Researcher: A phenylalanine offers its flat ring from the strands of our target site, on a thioesterase domain-containing protein from Alphaproteobacteria.

The target sequence is: MSEPLPSSDLNLDREQRFSSAFQQLMGYRLVEWAPDYAVVAYDVMPDHLNRTNRLHGGVIASLLDTAAGYAGCFCATPGETRTTVTLSLTVNFLASASSGSLRISARRTGGGKTIFFSEATALDAENRTVATAVGTFRYVSATPVGSPQSQ

The starting design, a 94-residue minibinder, is: SLNARGAEIEIVRTGLDGLLLSYNVIVPGLGMTLPLFAAPDDDVDEADVSDDPDNTEGRRFYMSFQVEGRNHPITAKSFDDVKRKLREVLAQYQ

Co-folded model of the target and the binder:
């Protein structure tokens, strides 16, 4: 079954098999994952709309945070993962969204072994920028893929 | 514009979690407050880093922020280095 694919394809497949309770609640999917880079896809859910039928800003912020964290978590070594916690996230809300899909792309932009920076951008289906973020994250203990998480 | 005149910068500790120290970097003349973090430097053994929050030896400082839609990640070796690098970034927007 396995073939010599780029390690990003294997890591993406492994991550897609495991879904956190938060991911199930939010309904996002990791669709691209490579060194220093991640893309999360999200279809607007009616349960996530505010009282004026616009996607809640907190949902958009959560998607940006998720993508930005993933951008620092790619491990080339099969079976290894990194887990992070968010230290700071600054979000600019530039346009509203009410339906359709969002694609949230993120890049790790710097840092070291303990702390890293990421930036993220949420685009709608017409490639309009809905929001942007910059964030600072801390790595926590590495956990092999498929192992119970300490938390 | 006040950002070119060596704007006053104040750094205030806001928290700690083990060896991680957290601060606000305050630039009152520009209405800016930016989060700053200090953690053991990559090339330093954590056992050699003091848990005294007033002793920052062996730590690297991390700050990332936006000015006019551009991202500015900063790493630094000391509070003075943080201030100097922040002023260098702000000078780009005079």
């Amino acid at each position: 079954m396995s073939e010599p694919l780029p390690s990003s394809d294997l890591n993406l497949d492994r991550e897609q098999r495991f879904s956190s309770a938060f991911q199930q609640l939010m309904g996002y999917r990791l669709v691209e994952w490579a060194p220093d880079y991640a893309v999360v896809a999200y279809d607007v859910m009616p349960d996530h709309l505010n009282r004026t039928n616009r996607l809640h800003g907190g949902v958009i912020a959560s998607l940006l945070d998720t993508a930005a964290g993933y951008a620092g978590c790619f491990c080339a070594t099969p079976g290894e993962t990194r887990t992070t916690v968010t230290l700071s996230l600054t979000v600019n809300f530039l346009a509203s969204a009410s339906s359709g899909s969002l694609r949230i792309s993120a890049r790790r932009t710097g840092g070291g072994k303990t702390i890293f920076f990421s930036e993220a951008t949420a685009l709608d289906a017409e490639n309009r920028t809905v929001a942007t973020a910059v964030g600072t994250f801390r790595y926590v203990s590495a956990t092999p893929v498929g192992s119970p998480q300490s938390q | 514009s006040l950002n070119a005149r060596g704007a006053e910068i104040e750094i205030v500790r806001t928290g700690l979690d083990g060896l991680l120290l957290s601060y606000n970097v305050i630039v009152p003349g520009l209405g800016m407050t930016l989060p700053l973090f200090a953690a053991p430097d990559d090339d330093v053994d954590e056992a050699d880093v003091s848990d005294d929050p007033d002793n920052t030896e062996g730590r690297r400082f991390y700050m990332s922020f936006q000015v006019e839609g551009r991202n500015h990640p900063i790493t630094a070796k000391s509070f003075d280095d943080v201030k100097r690098k922040l002023r260098e970034v702000l000078a780009q927007y005079q």

Modeller: Every structure and binding effect here is predicted rather than measured. Swaps are always in the binder, and the residues they touch are the target's. Each variant is compared with the incumbent, the best design so far.

Researcher: Take F to I at position 37, D to Y at position 42 and Q to T at position 66. Binder F37 lies against target L87, S88 and T136, D42 meets the loop at G112 and K113, and Q66 hydrogen-bonds to N92 and touches V134. Does this reduce binding?

Modeller: Yes, predicted binding falls sharply. No reliable bound arrangement emerges, so there are no new contacts to explain the loss.

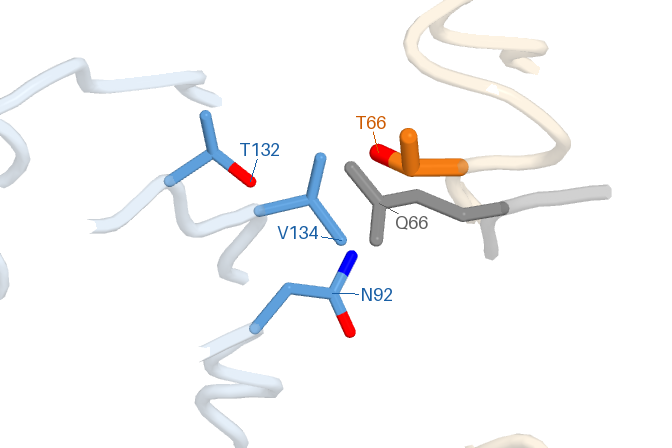
Q to T at position 66, with the old side chain gray, the new one orange, and target N92, T132 and V134 blue. The close-ups each come from a single predicted structure, whose polar contacts are dashed; a bond that most other predictions lack is treated as absent in the text.

Researcher: What verdict would you give A to V at position 39, D to S at position 42 and Q to E at position 66? A39 touches T114 and I115, while D42 bonds to K113 and Q66 to N92.

Modeller: Unfavourable; computed binding drops steeply. Again the binder cannot be placed with confidence. Both variants disturb positions 42 and 66, which makes those suspects.

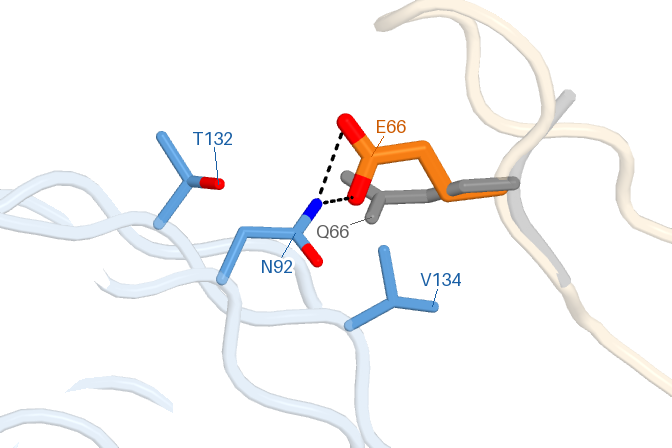
Q to E at position 66, with target N92, T132 and V134.

Researcher: F37 covers L87, S88 and T136, P40 grazes T114, and N71 bonds to E119 beside V134. True or false: F to L at position 37, P to R at position 40 and N to H at position 71 would cost binding.

Modeller: True, much predicted binding is lost. L37 misses S88, H71 bonds to T109 instead of E119, and packing thins elsewhere. Leucine may cover this strand surface less well than a flat ring.

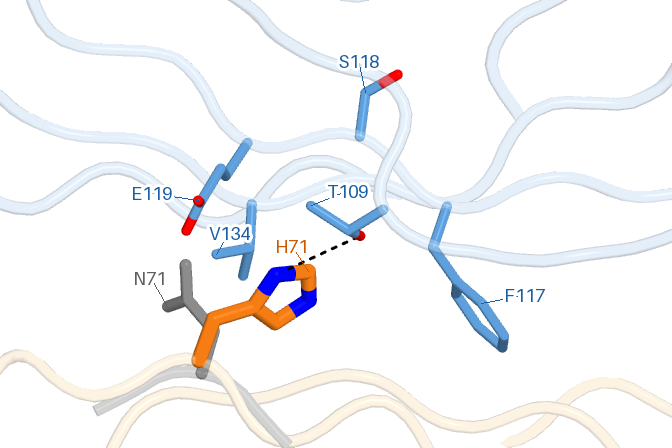
N to H at position 71, with target T109, E119 and V134.

Researcher: Suppose the incumbent acquires D to Y at position 42, Y to F at position 62 and Q to F at position 66. Y62 rests on G111, I115 and the target's phenylalanine, F117; D42 and Q66 bond to K113 and N92. Which way would binding move?

Modeller: Downward, the prediction says. F62 keeps the ring's contacts, Y42 bonds to the G112 backbone instead of K113, and F66 spreads over T90, N92 and T132 to V134 without a hydrogen bond. Broader packing may not repay the lost polar interactions, even with a new salt bridge from binder E46 to K113.

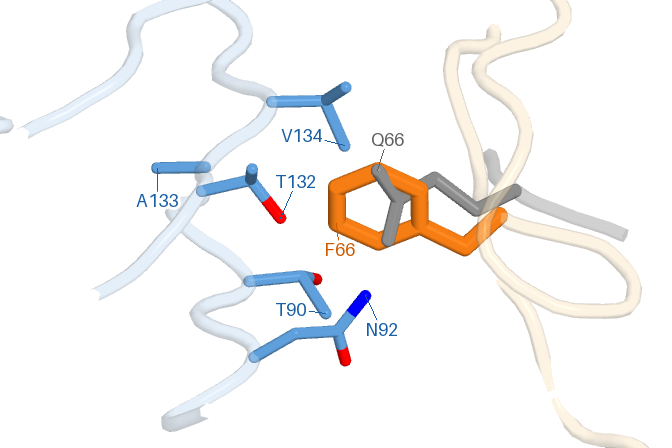
Q to F at position 66, with target T90, N92, T132, A133 and V134.

Researcher: Can you tell me whether G to A at position 29, D to E at position 51 and F to G at position 65 improve or worsen binding? The first two sit in loops without steady target contact, and F65 only brushes V134.

Modeller: They improve predicted binding, and this variant becomes the incumbent. The new residues engage the target no more than the old, and binder N71 loses its packing against E119, so the contacts don't explain the gain.

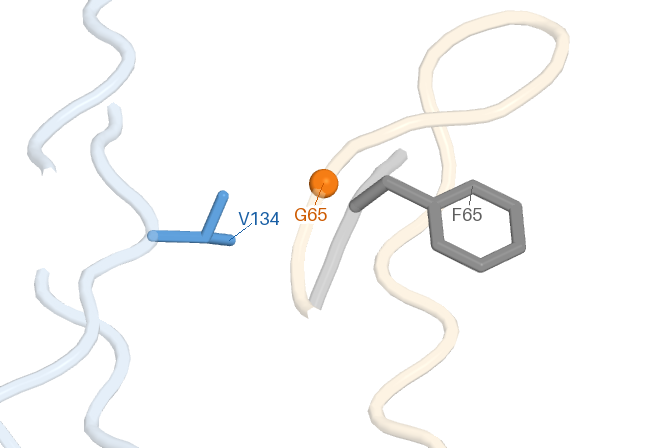
F to G at position 65, with target V134.

Researcher: Say whether P to Y at position 35, M to F at position 63 and P to R at position 73 raise binding. P35 sits on S88 and P73 on F117, which M63 skims.

Modeller: They don't; modelled binding is about flat, and the incumbent stays. R73 keeps F117 and bonds to T109, while Y35 and F63 make only glancing contact. Binder S64 gains a hydrogen bond to T136, but those to N92 and E119 disappear, so gains and losses may cancel.

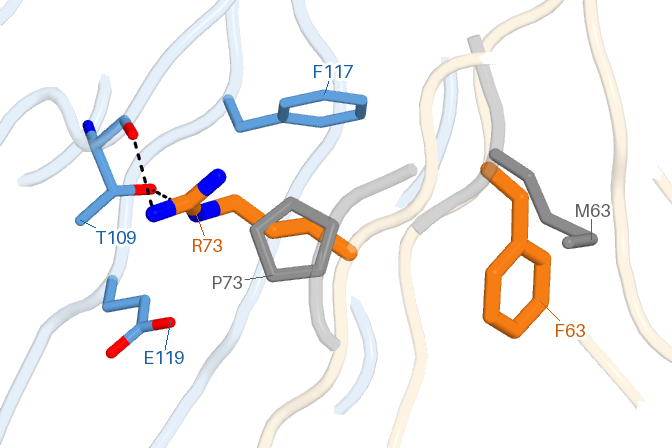
P to R at position 73 and M to F at position 63, with target T109, F117 and E119.

Researcher: L20 leans on L87 and R138, Y62 covers G111, I115 and F117, and I74 grazes F117. Do L to K at position 20, Y to L at position 62 and I to M at position 74 reduce binding?

Modeller: Yes, greatly in the prediction, with no trustworthy placement. Plausibly, lysine sits badly beside positive R138, and leucine cannot replace a ring against F117.

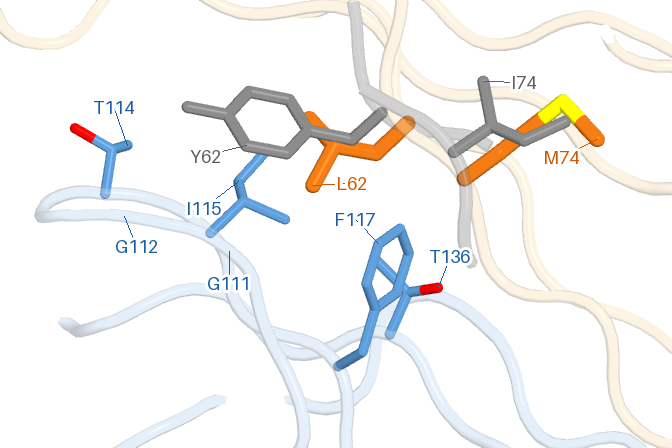
Y to L at position 62 and I to M at position 74, with target G111, I115 and F117.

Researcher: Your verdict on P to D at position 35, Y to W at position 62 and Q to R at position 66? P35 meets S88, Y62 the patch around F117, and Q66 both N92 and V134.

Modeller: Unfavourable; expected binding goes far down. Yet D35 hydrogen-bonds to S88, R66 bonds to T132 instead of N92, and W62 keeps tyrosine's partners. The contacts explain little, though added bulk or partly buried charges could be costly.

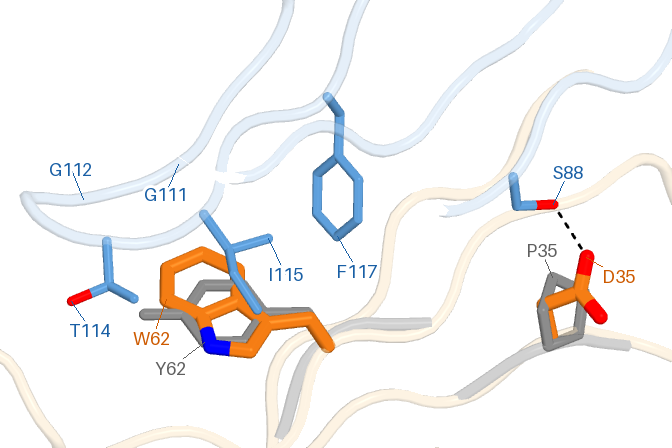
Y to W at position 62 and P to D at position 35, with target S88, I115 and F117.

Researcher: Y62 and T75 share F117, and N71 bonds to E119. True or false: Y to K at position 62, N to T at position 71 and T to I at position 75 would cost binding.

Modeller: True, and the computed loss is large. T71 preserves the bond, but K62 loses G111, and I75 scarcely reaches G111 or F117. Poorer cover of this largely nonpolar patch is a likely cause.

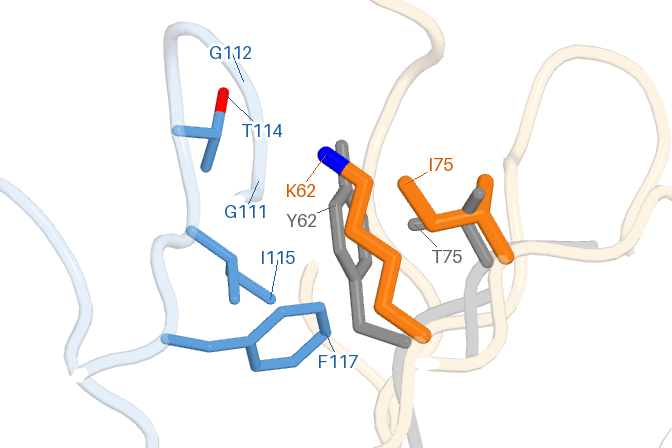
Y to K at position 62 and T to I at position 75, with target G111, I115 and F117.

Researcher: Imagine L to F at position 19, P to A at position 35 and N to D at position 55. Of these, only P35 has a steady partner, S88. Where would binding go?

Modeller: Downward, as modelled. F19 reaches from its loop to R138, while A35 nearly loses S88. That lost packing is an incomplete explanation, since the Y35 variant loosens it too and holds level.

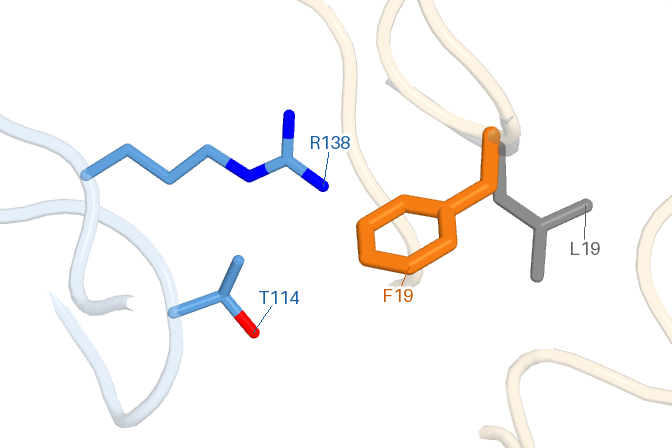
L to F at position 19, with target T114 and R138.

Researcher: Do D to A at position 42, S to T at position 64 and Q to L at position 66 improve or worsen binding? D42 bonds to the K113 backbone, S64 touches F117, and Q66 bonds to N92.

Modeller: They worsen predicted binding severely. A42 still touches K113, T64 meets F117 and L66 meets V134, but both hydrogen bonds vanish. Nonpolar side chains may leave those polar partners unsatisfied.

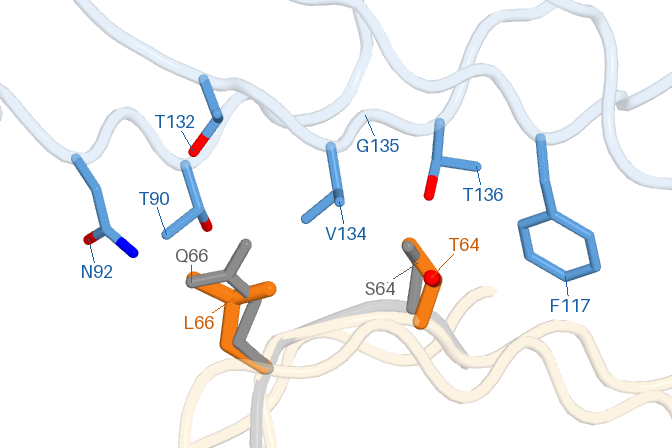
S to T at position 64 and Q to L at position 66, with target N92, F117 and V134.

Researcher: L20 spans L87 and R138, D42 holds G112 and K113, and R60 brushes G111 and G112. Say whether L to V at position 20, D to E at position 42 and R to N at position 60 raise binding.

Modeller: They don't; computed binding is far lower. E42 keeps the loop contacts, but V20 misses L87, N60 has no steady partner, and binder T75 leaves F117. Lost packing seems the likeliest reason.

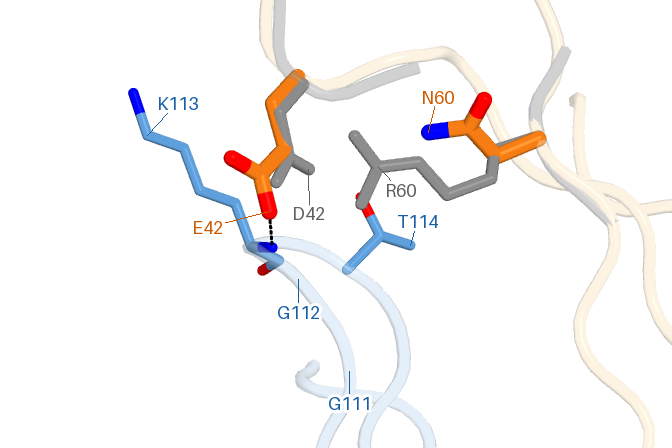
D to E at position 42 and R to N at position 60, with target G111, G112 and K113.

Researcher: Do L to A at position 16, G to N at position 58 and P to A at position 73 reduce binding? P73 rests on F117, and the others make no lasting contact.

Modeller: No, predicted binding rises greatly, making this the incumbent. A73 keeps F117, while A16 and N58 stay out of steady contact. Binder S64 bonds to T136, Q66 moves from N92 and V134 to touch T90 and bond to T132, and N71 loses its E119 bond. Proline lacks a backbone NH and fits strands poorly, so alanine may let this strand settle. But the R73 variant also removes proline without a gain, so small size or the accompanying swaps may matter.

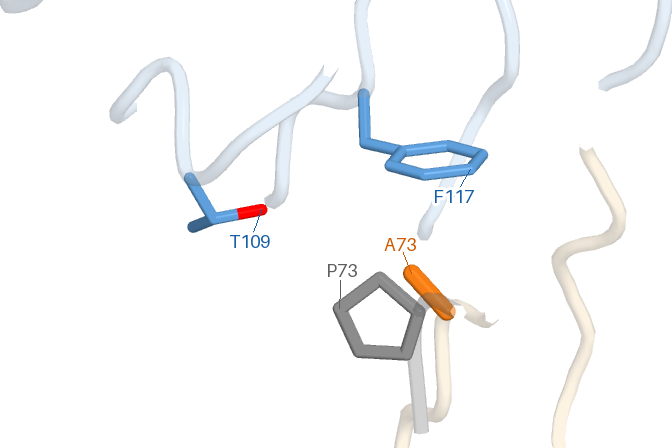
P to A at position 73, with target T109 and F117.

Researcher: What verdict for F to Y at position 37, Y to G at position 62 and Q to V at position 66? F37 covers L87, S88 and T136, Y62 covers G111, I115 and F117, and Q66 now bonds to T132.

Modeller: Unfavourable; modelled binding falls a long way. Y37 adds a bond to the L87 backbone, but G62 hardly meets F117 and V66 keeps only T90. Stripping the ring from position 62 probably leaves the nonpolar patch poorly covered.

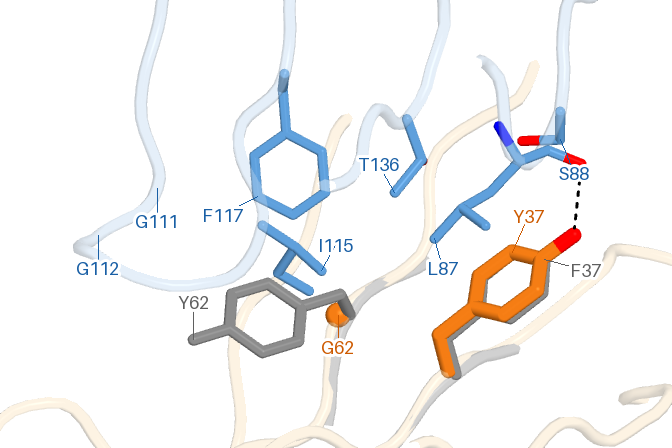
F to Y at position 37 and Y to G at position 62, with target L87, S88, I115 and F117.

Researcher: D42 bonds to K113, Y62 reaches from G111 to F117, and G65 skims T90 and V134. True or false: D to W at position 42, Y to Q at position 62 and G to Y at position 65 would cost binding.

Modeller: True; the predicted cost is heavy. W42 lies on G111 and G112 without the K113 bond, Q62 loses G111, and Y65 merely grazes V134. Binder L20 and F37 also release L87 and S88 respectively, suggesting that the interface shifts.

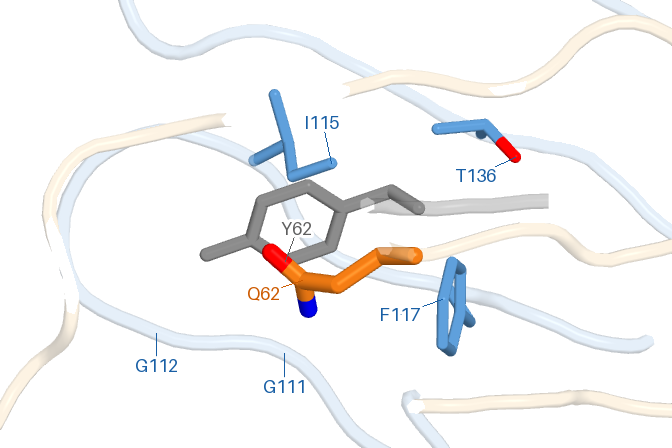
Y to Q at position 62, with target G111, I115 and F117.

Researcher: If the incumbent takes D to S at position 42, Y to R at position 62 and A to Q at position 73, which way would binding move? D42 holds G112 and K113, and the other two share F117.

Modeller: Far downward, by prediction. S42 keeps the backbone bond but loses its packing, R62 keeps tyrosine's partners, and Q73 adds bonds to T109. Binder T75 leaves F117. Extra hydrogen bonds apparently cannot offset a poorer fit.

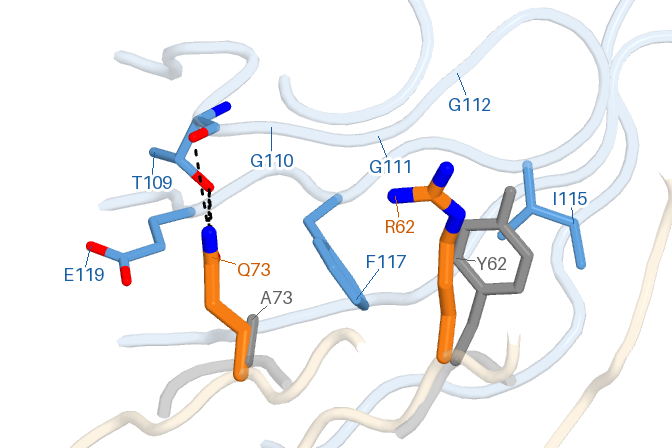
Y to R at position 62 and A to Q at position 73, with target T109, I115 and F117.

Researcher: L20 touches L87 and R138, F37 covers L87, S88 and T136, and A39 meets I115. Do L to A at position 20, F to Y at position 37 and A to R at position 39 improve or worsen binding?

Modeller: They worsen expected binding. Y37 again bonds to the L87 backbone, but A20 loses both partners. R39 crowds positive R138, whose salt bridge with binder D17 disappears, so charge repulsion probably contributes.

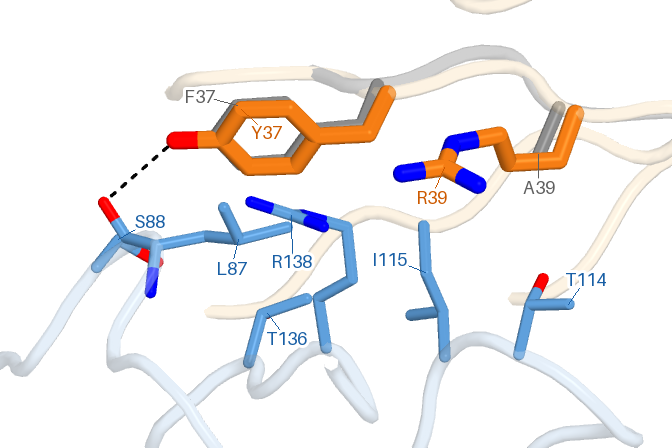
F to Y at position 37 and A to R at position 39, with target L87, I115 and R138.

Researcher: Which design comes out best overall?

Modeller: The incumbent carrying A29, E51 and G65, together with A16, N58 and A73. It is predicted to bind far better than the start.

Its sequence is: SLNARGAEIEIVRTGADGLLLSYNVIVPALGMTLPLFAAPDDDVDEADVSEDPDNTENRRFYMSGQVEGRNHAITAKSFDDVKRKLREVLAQYQ

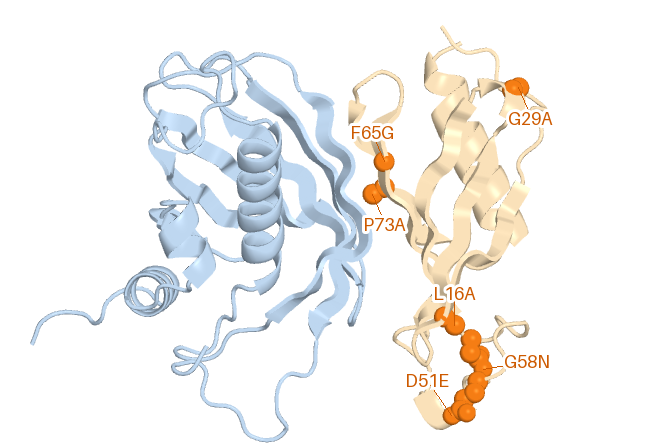
The whole final complex, with the target pale blue, the binder pale orange, and side chains that differ from the start as orange spheres.

Researcher: What does this target want from a binder?

Modeller: The predictions favour covering target F117 and I115 with binder Y62 amid small side chains: A39, S64, A73 and T75. They favour nonpolar L20 and F37 against target L87, with P35 on S88. Polar anchors complete the interface: binder D17 pairs with R138, D42 with the K113 backbone, S64 with T136, Q66 with T132, and N71 with the A133 backbone.

No swap appears alone, so individual credit is uncertain. Still, the predictions disfavour replacing binder F37, D42, Y62 or Q66, shortening L20, or placing positive charge near target R138. They favour keeping those contacts while adjusting residues around them, as with the small side chains at positions 65 and 73.